Nanobody variants against a plasmid mobilization protein from Holdemanella

The surface that the nanobody covered on its target, a plasmid mobilization protein from Holdemanella, was helical, with glutamates set among nonpolar side chains. All structures and binding outcomes described here were computed, not measured.

Target sequence: MNKDKFIAFRVSNTEYEAIKNKSKELGFKNVSLYARKKMLTDKDEYLYNVDRILNLYSHLAQLEMEFETIKNEAGLSEHEILNYEKEFVNIENQLDEIK

Starting nanobody: EVQLVESGGGVVQPGGSLRLSCAASGFGGFKPSIYWYRQAAGIERELIARIYIPGVTSYVDSVKGRFTISRDNSENTMYLQMNSLRAEDTGLYYCAKKQISPETGELVIIWGQGTLVTVSS

Predicted complex (target, then binder):
Amino acid sequence: MNKDKFIAFRVSNTEYEAIKNKSKELGFKNVSLYARKKMLTDKDEYLYNVDRILNLYSHLAQLEMEFETIKNEAGLSEHEILNYEKEFVNIENQLDEIK
Amino acid sequence: EVQLVESGGGVVQPGGSLRLSCAASGFGGFKPSIYWYRQAAGIERELIARIYIPGVTSYVDSVKGRFTISRDNSENTMYLQMNSLRAEDTGLYYCAKKQISPETGELVIIWGQGTLVTVSS
Repeated sequence: MNKDKFIAFRVSNTEYEAIKNKSKELGFKNVSLYARKKMLTDKDEYLYNVDRILNLYSHLAQLEMEFETIKNEAGLSEHEILNYEKEFVNIENQLDEIK
Repeated sequence: EVQLVESGGGVVQPGGSLRLSCAASGFGGFKPSIYWYRQAAGIERELIARIYIPGVTSYVDSVKGRFTISRDNSENTMYLQMNSLRAEDTGLYYCAKKQISPETGELVIIWGQGTLVTVSS
């Protein structure tokens, strides 16, 4: 496929050097490739990660409620119940640390 | 040291509403993981509601649609809004926090003293 369209805009000298240095730091062949990649993908990736964290919390909530439903019927000892509850707390603490 | 104090219990007619509060102190930097339990006479304490983060809550089927858990953003206070109350909702309501002791690595459950809810005609 041919690249037959041109997008151009003015930047200050300091903006140009910052963009150029970032492009090099991330291993892009040139500034145009970096700029095009950044414009096309960054916002969607951020929203995807936020949605994944919310989904993990929802799965944790479902698992904990299912455990509460079955724990007495499953014949678990008090020690086994406390160990499961400890793992739910551990998972929640790790999720809370993810920004 | 973490401490939990429930309030807002009382006597109410069937179909009425009450709002319970759970005030927490001593949460040095932890987000509260607060559970609501209730205990009717002669029955073990049962989990009824829980909040993880805004927008992620869970409820047992018997209170779903009638009870709502929420958090005060400015305070370490959680609420349980109870609507459409029924006689079977009568009992002692506790909040609880579950945490892992930094000294022992074991699960510790911190209970409040409870607040009594009586639903009677």

Residues were numbered sequentially along each chain, not by an antibody scheme. At the start, the binder's CDR2 loop lay against target Tyr57, Leu60 and Ala61, and joined CDR1 in polar contacts with target Glu64 and Glu92. CDR3 covered target Leu82, Glu85, Lys86 and Val89. Each mutant was made from, and compared with, the current lead, meaning the best design up to that point.

(1) Changing glycine 105 to tryptophan in CDR3 was predicted to be tolerated, and the starting design remained the current lead. Both residues made a backbone hydrogen bond to target Lys86, and the large ring added no steady contact.

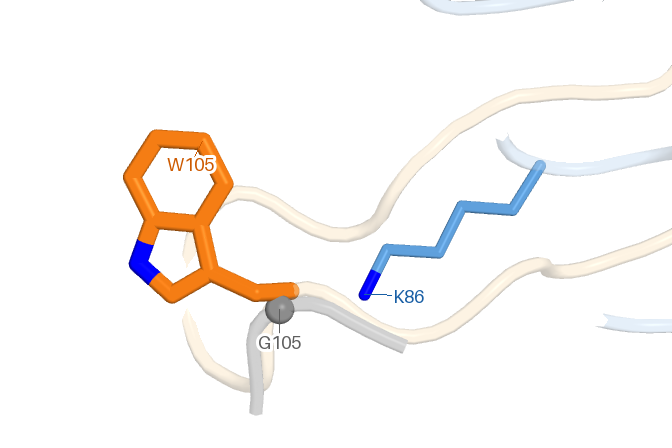
Glycine 105 to tryptophan beside target Lys86, with the old residue gray, the new one orange and the target's residues blue. Dashes in these pictures mark polar contacts in a single prediction; the text counts only contacts that most of the models share.

(2) Serine 33 to threonine in CDR1, with leucine 107 to histidine in CDR3, gave a large predicted loss and was discarded. Binder Ser33 had hydrogen-bonded to target Glu92, and Leu107 had rested against target Leu82, Glu85 and Lys86. The mutant could not be placed reliably on the target, so its contacts offered no explanation.

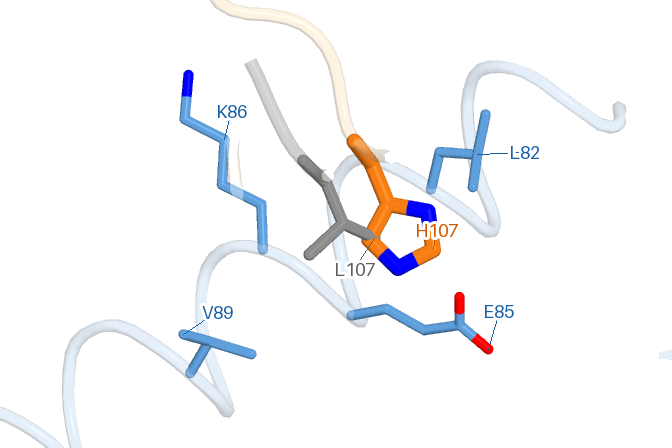
Leucine 107 to histidine, overlaid on the earlier pose, with target Leu82, Glu85, Lys86 and Val89.

(3) The calculation was indifferent to serine 58 to glycine in CDR2 with isoleucine 109 to proline in CDR3, and the pair was not kept. Both original residues only grazed the target. Binder Arg50 gained contact with target Met65, while binder Tyr35 lost its hydrogen bond to target Glu64 and binder Leu107 left target Leu82.

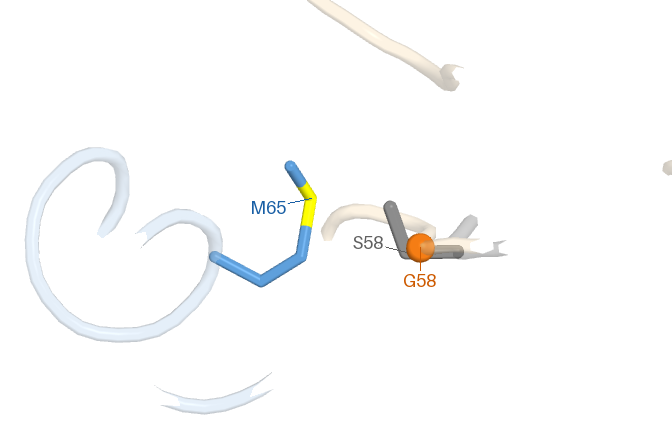
Serine 58 to glycine near target Met65.

(4) Glutamine 99 to glutamate and valine 108 to isoleucine, both in CDR3, produced no appreciable predicted change and were not retained. Either residue at position 99 merely brushed target Val89, and position 108 had no stable partner. Binder Leu107 again lost contact with target Leu82.

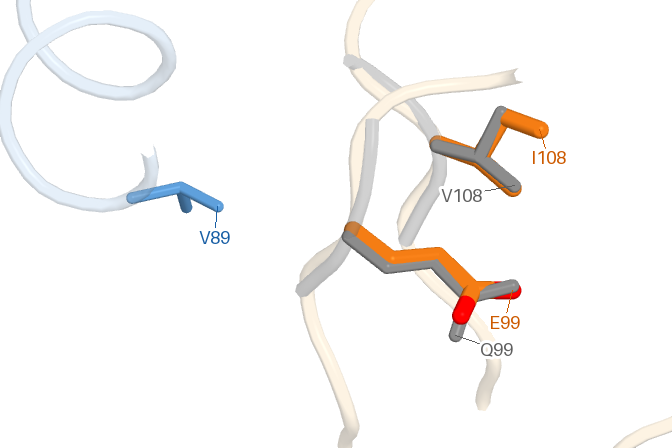
Glutamine 99 to glutamate and valine 108 to isoleucine with target Val89, the old binder overlaid on the new pose.

(5) Phenylalanine 30 to glycine in CDR1, with serine 58 to glycine, brought a predicted gain, and this mutant became the current lead. Neither position engaged the target closely before or after. Elsewhere, binder Lys31 formed a salt bridge with target Glu92, and binder Arg50 and Lys98 settled against target Met65 and Val89, respectively. The hydrogen bond from binder Tyr35 to target Glu64 was lost, as was some packing on target Tyr57 and Leu82. The loops may have readjusted, but neither edit was tested alone.

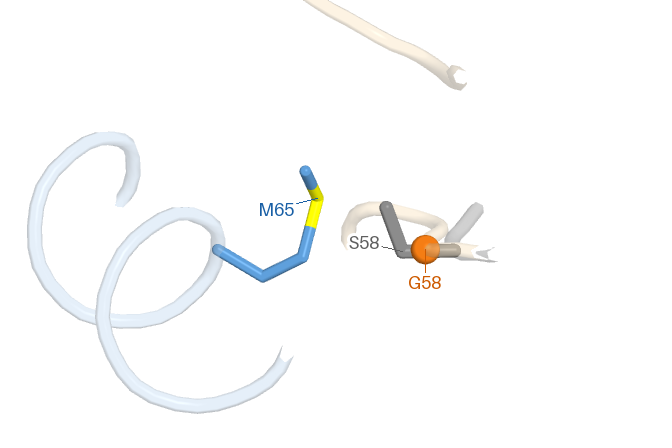
Serine 58 to glycine beside target Met65.

(6) Valine 56 to isoleucine in CDR2 was favored by the calculation and carried forward. Both residues lay against target Tyr57. Binder Tyr35 recovered its hydrogen bond to target Glu64, and binder Tyr52 gained packing against target Tyr57 and Glu92, although binder Lys31 lost its salt bridges to target Glu92 and Asp96. The extra carbon may have improved the seating of CDR2.

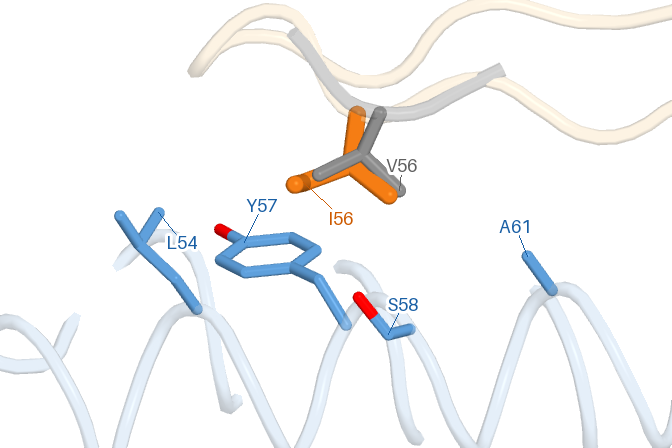
Valine 56 to isoleucine with target Leu54, Tyr57, Ser58 and Ala61.

(7) With tyrosine 52 to phenylalanine and isoleucine 53 to glycine in CDR2, the nanobody was more likely to bind, by the model, and became the current lead. Binder Phe52 kept the ring's contacts with target Tyr57, Leu60, Ala61 and Glu92, but lacked the hydrogen bonds to target Glu64 and the Ala61 backbone. Position 53 lost contact with target Asp96, and binder Pro54 with target Leu54. Binder Leu47 gained a backbone hydrogen bond to target Glu68, while binder Ile56 reached target Ser58 and binder Val60 reached target Met65. A plain ring may suit this largely nonpolar patch, though the glycine could also have been responsible.

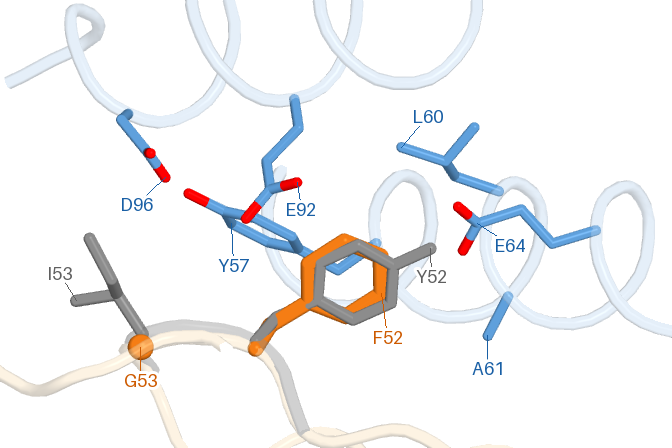
Tyrosine 52 to phenylalanine and isoleucine 53 to glycine with target Tyr57, Leu60, Ala61, Glu64, Glu92 and Asp96.

(8) Tyrosine 35 to tryptophan in CDR1 was predicted to be neutral, so the current lead stood. The tyrosine had touched and hydrogen-bonded to target Glu64, whereas the tryptophan leaned on target Val89. Nonpolar contact may have compensated for the missing bond.

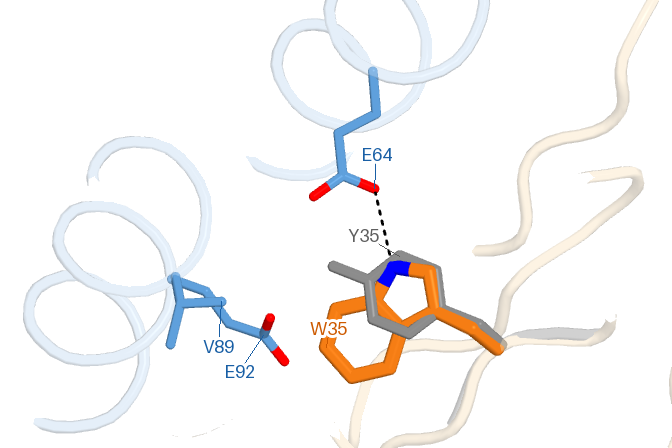
Tyrosine 35 to tryptophan with target Glu64, Val89 and Glu92.

(9) Arginine 50 to lysine with glycine 58 to tryptophan, both in CDR2, was disfavored by the calculation and dropped. Binder Lys50 preserved the salt bridges to target Glu64 and Glu92 but not the packing on target Met65. Binder Trp58 spread over target Ala61, Met65 and Glu68, while binder Leu47 lost its Met65 contact and its hydrogen bond to Glu68. The ring may have crowded its neighbors, or lysine may have filled the site less well.

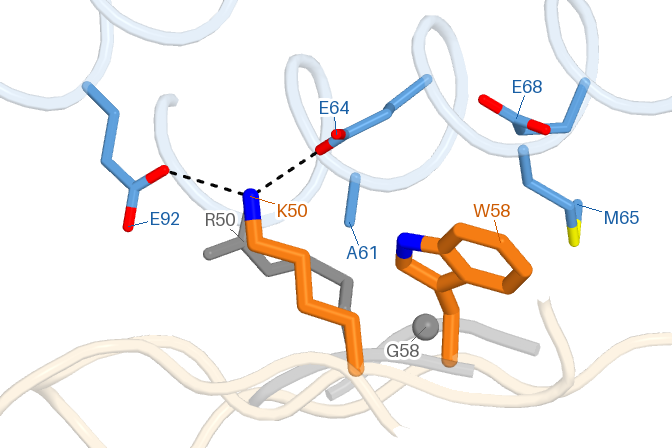
Arginine 50 to lysine and glycine 58 to tryptophan with target Ala61, Glu64, Met65, Glu68 and Glu92.

(10) The single edit of phenylalanine 52 to tryptophan was predicted to be severely damaging and was rejected. The new ring lost target Leu60 and reached target Glu64 and Met65. These lost their packing with binder Tyr35 and Arg50, respectively, and binder Leu47 lost its hydrogen bond to target Glu68. Tryptophan was probably too large for this central site.

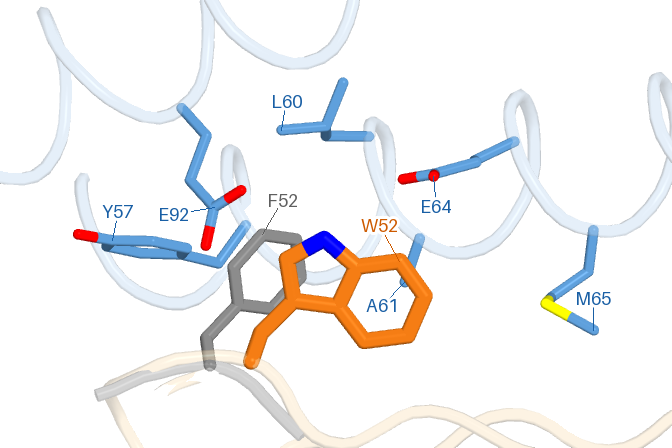
Phenylalanine 52 to tryptophan with target Tyr57, Leu60, Ala61, Glu64, Met65 and Glu92.

(11) Leucine 107 to phenylalanine and isoleucine 109 to tyrosine left the nanobody about as likely to bind, by the model, and were not adopted. Binder Phe107 added target Leu82 to the leucine's contacts, and binder Tyr109 hydrogen-bonded to target Glu85. Binder Lys98 shifted its packing from target Val89 to Glu85. The added contacts brought no evident benefit.

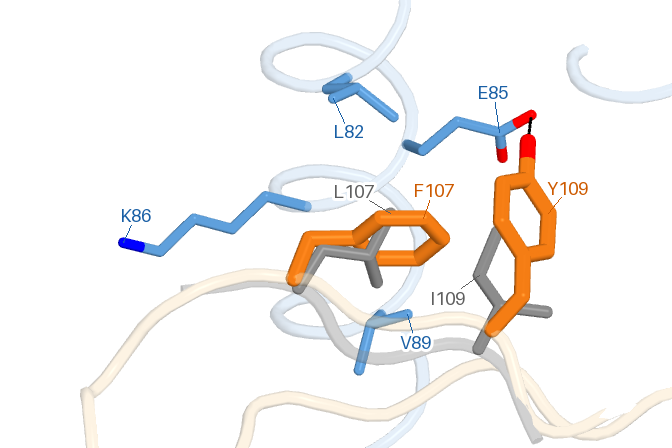
Leucine 107 to phenylalanine and isoleucine 109 to tyrosine with target Leu82, Glu85, Lys86 and Val89.

(12) Glutamine 99 to glutamate with isoleucine 109 to threonine was predicted to be tolerated, leaving the current lead in place. Their faint contacts with target Val89 and Glu85, respectively, disappeared, which suggested that these had contributed little.

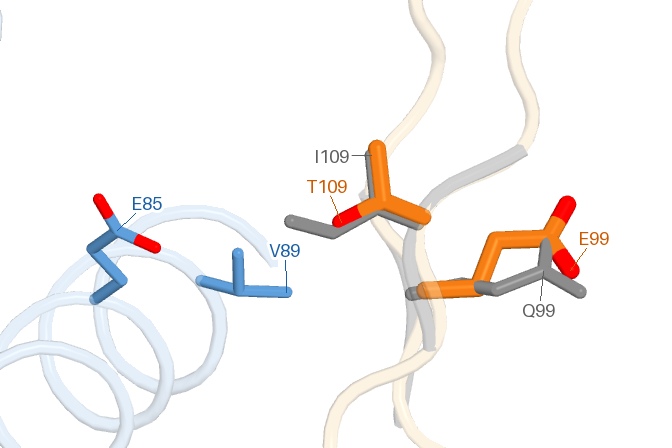
Glutamine 99 to glutamate and isoleucine 109 to threonine with target Glu85 and Val89.

(13) Combining isoleucine 56 to leucine with lysine 98 to threonine led to a predicted loss, and neither was kept. Binder Leu56 held target Leu54 and Tyr57 but not target Ser58. In CDR3, Thr98 still touched target Val89 but could not form the lysine's salt bridge with target Glu85, and binder Leu107 lost target Val89. Either the missing charge or the altered branching could have contributed.

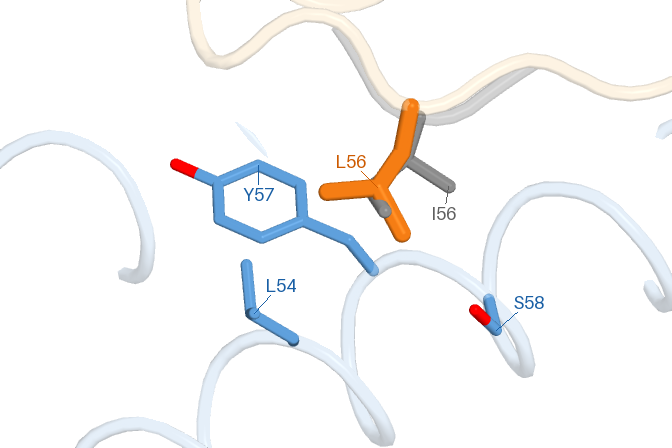
Isoleucine 56 to leucine with target Leu54, Tyr57 and Ser58.

(14) Serine 33 to arginine, with proline 54 to tryptophan in CDR2, was strongly disfavored by the calculation and set aside. Binder Arg33 replaced the serine's hydrogen bond with salt bridges to target Glu92 and Asp96 and a hydrogen bond to target Asn93. Where the proline had touched target Tyr57, the tryptophan also covered target Val50, Ile53 and Leu54. However, binder Tyr35 lost its hold on target Glu64, and binder Leu47 its hydrogen bond to target Glu68, suggesting that the added bulk displaced the binder.

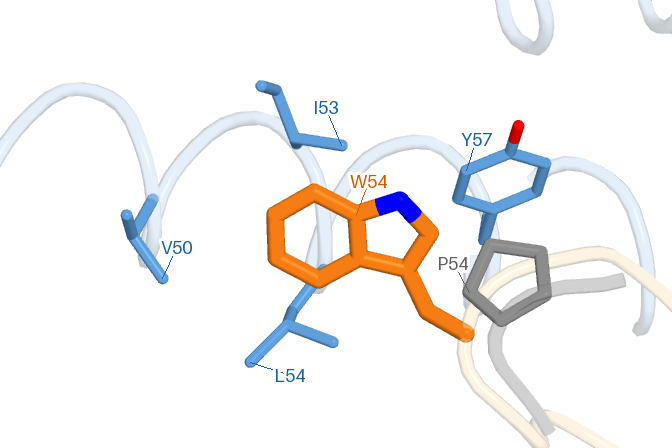
Proline 54 to tryptophan with target Val50, Ile53, Leu54 and Tyr57.

(15) Serine 33 to arginine with glycine 58 to valine made binding far less likely, by the model, and the current lead was retained. Binder Arg33 made the same contacts as in the preceding mutant, and binder Val58 pressed against target Ala61 and Met65. Packing by binder Tyr35 on target Glu64 and by binder Arg50 on target Met65 was lost, along with the binder's Leu47 hydrogen bond. The shared arginine was a plausible cause of both losses, but it was never isolated.

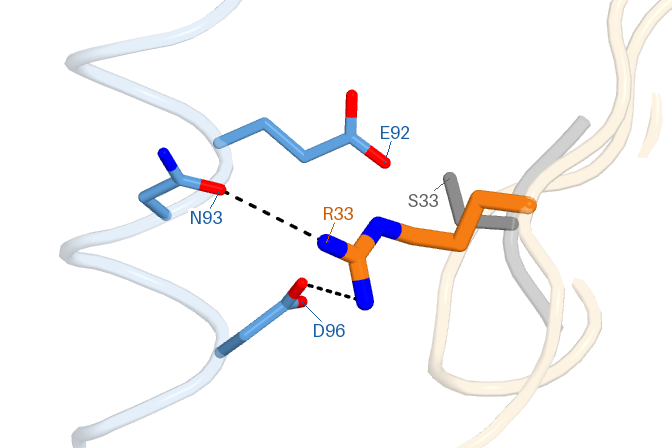
Serine 33 to arginine with target Glu92, Asn93 and Asp96.

(16) Glutamine 99 to isoleucine gave neither a predicted gain nor a loss and was not carried forward. The glutamine had skimmed target Val89 and the isoleucine made no lasting contact, consistent with a peripheral position.

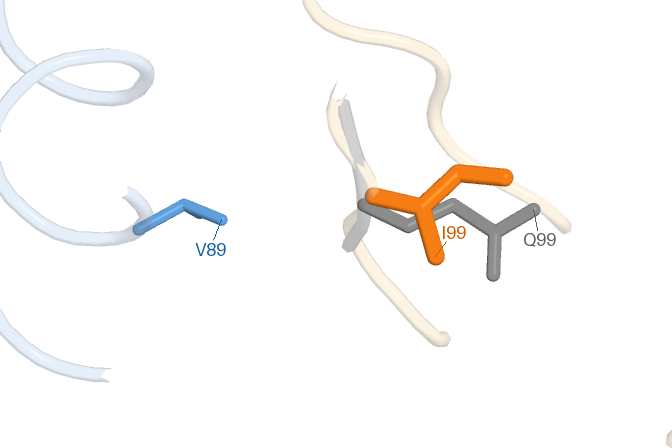
Glutamine 99 to isoleucine near target Val89.

Mutant 7 was the best design overall, with a large predicted gain over the start. It carried phenylalanine 30 to glycine, tyrosine 52 to phenylalanine, isoleucine 53 to glycine, valine 56 to isoleucine and serine 58 to glycine.

Final nanobody: EVQLVESGGGVVQPGGSLRLSCAASGFGGGKPSIYWYRQAAGIERELIARIFGPGITGYVDSVKGRFTISRDNSENTMYLQMNSLRAEDTGLYYCAKKQISPETGELVIIWGQGTLVTVSS

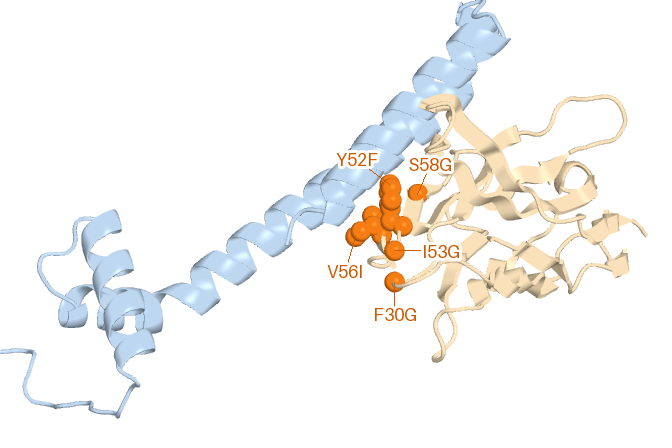
The final complex, with the target pale blue, the binder pale orange and the side chains that differ from the start as orange spheres.

The predictions favored a nonpolar center, with binder Phe52 against target Tyr57, Leu60 and Ala61, and isoleucine rather than valine at binder position 56. Around it, the favored design met the target's glutamates with positive charges and hydrogen-bond donors: binder Arg50 for Glu64 and Glu92, Lys98 for Glu85, a small Ser33 for Glu92 and Tyr35 for Glu64, although tryptophan was tolerated at 35. Nonpolar binder Leu47 and Val60 covered target Met65, and binder Ile100 and Leu107 covered target Lys86 and Val89.

Binder positions 99, 105, 108 and 109 accepted the changes tried without predicted benefit. The clearest edit to avoid was tryptophan at 52. The calculation also disfavored the paired edits that replaced binder Ser33, Arg50 or Lys98, several of which added bulk at 54 or 58. On this surface, the predictions favored preserving the central fit over adding contacts with larger side chains.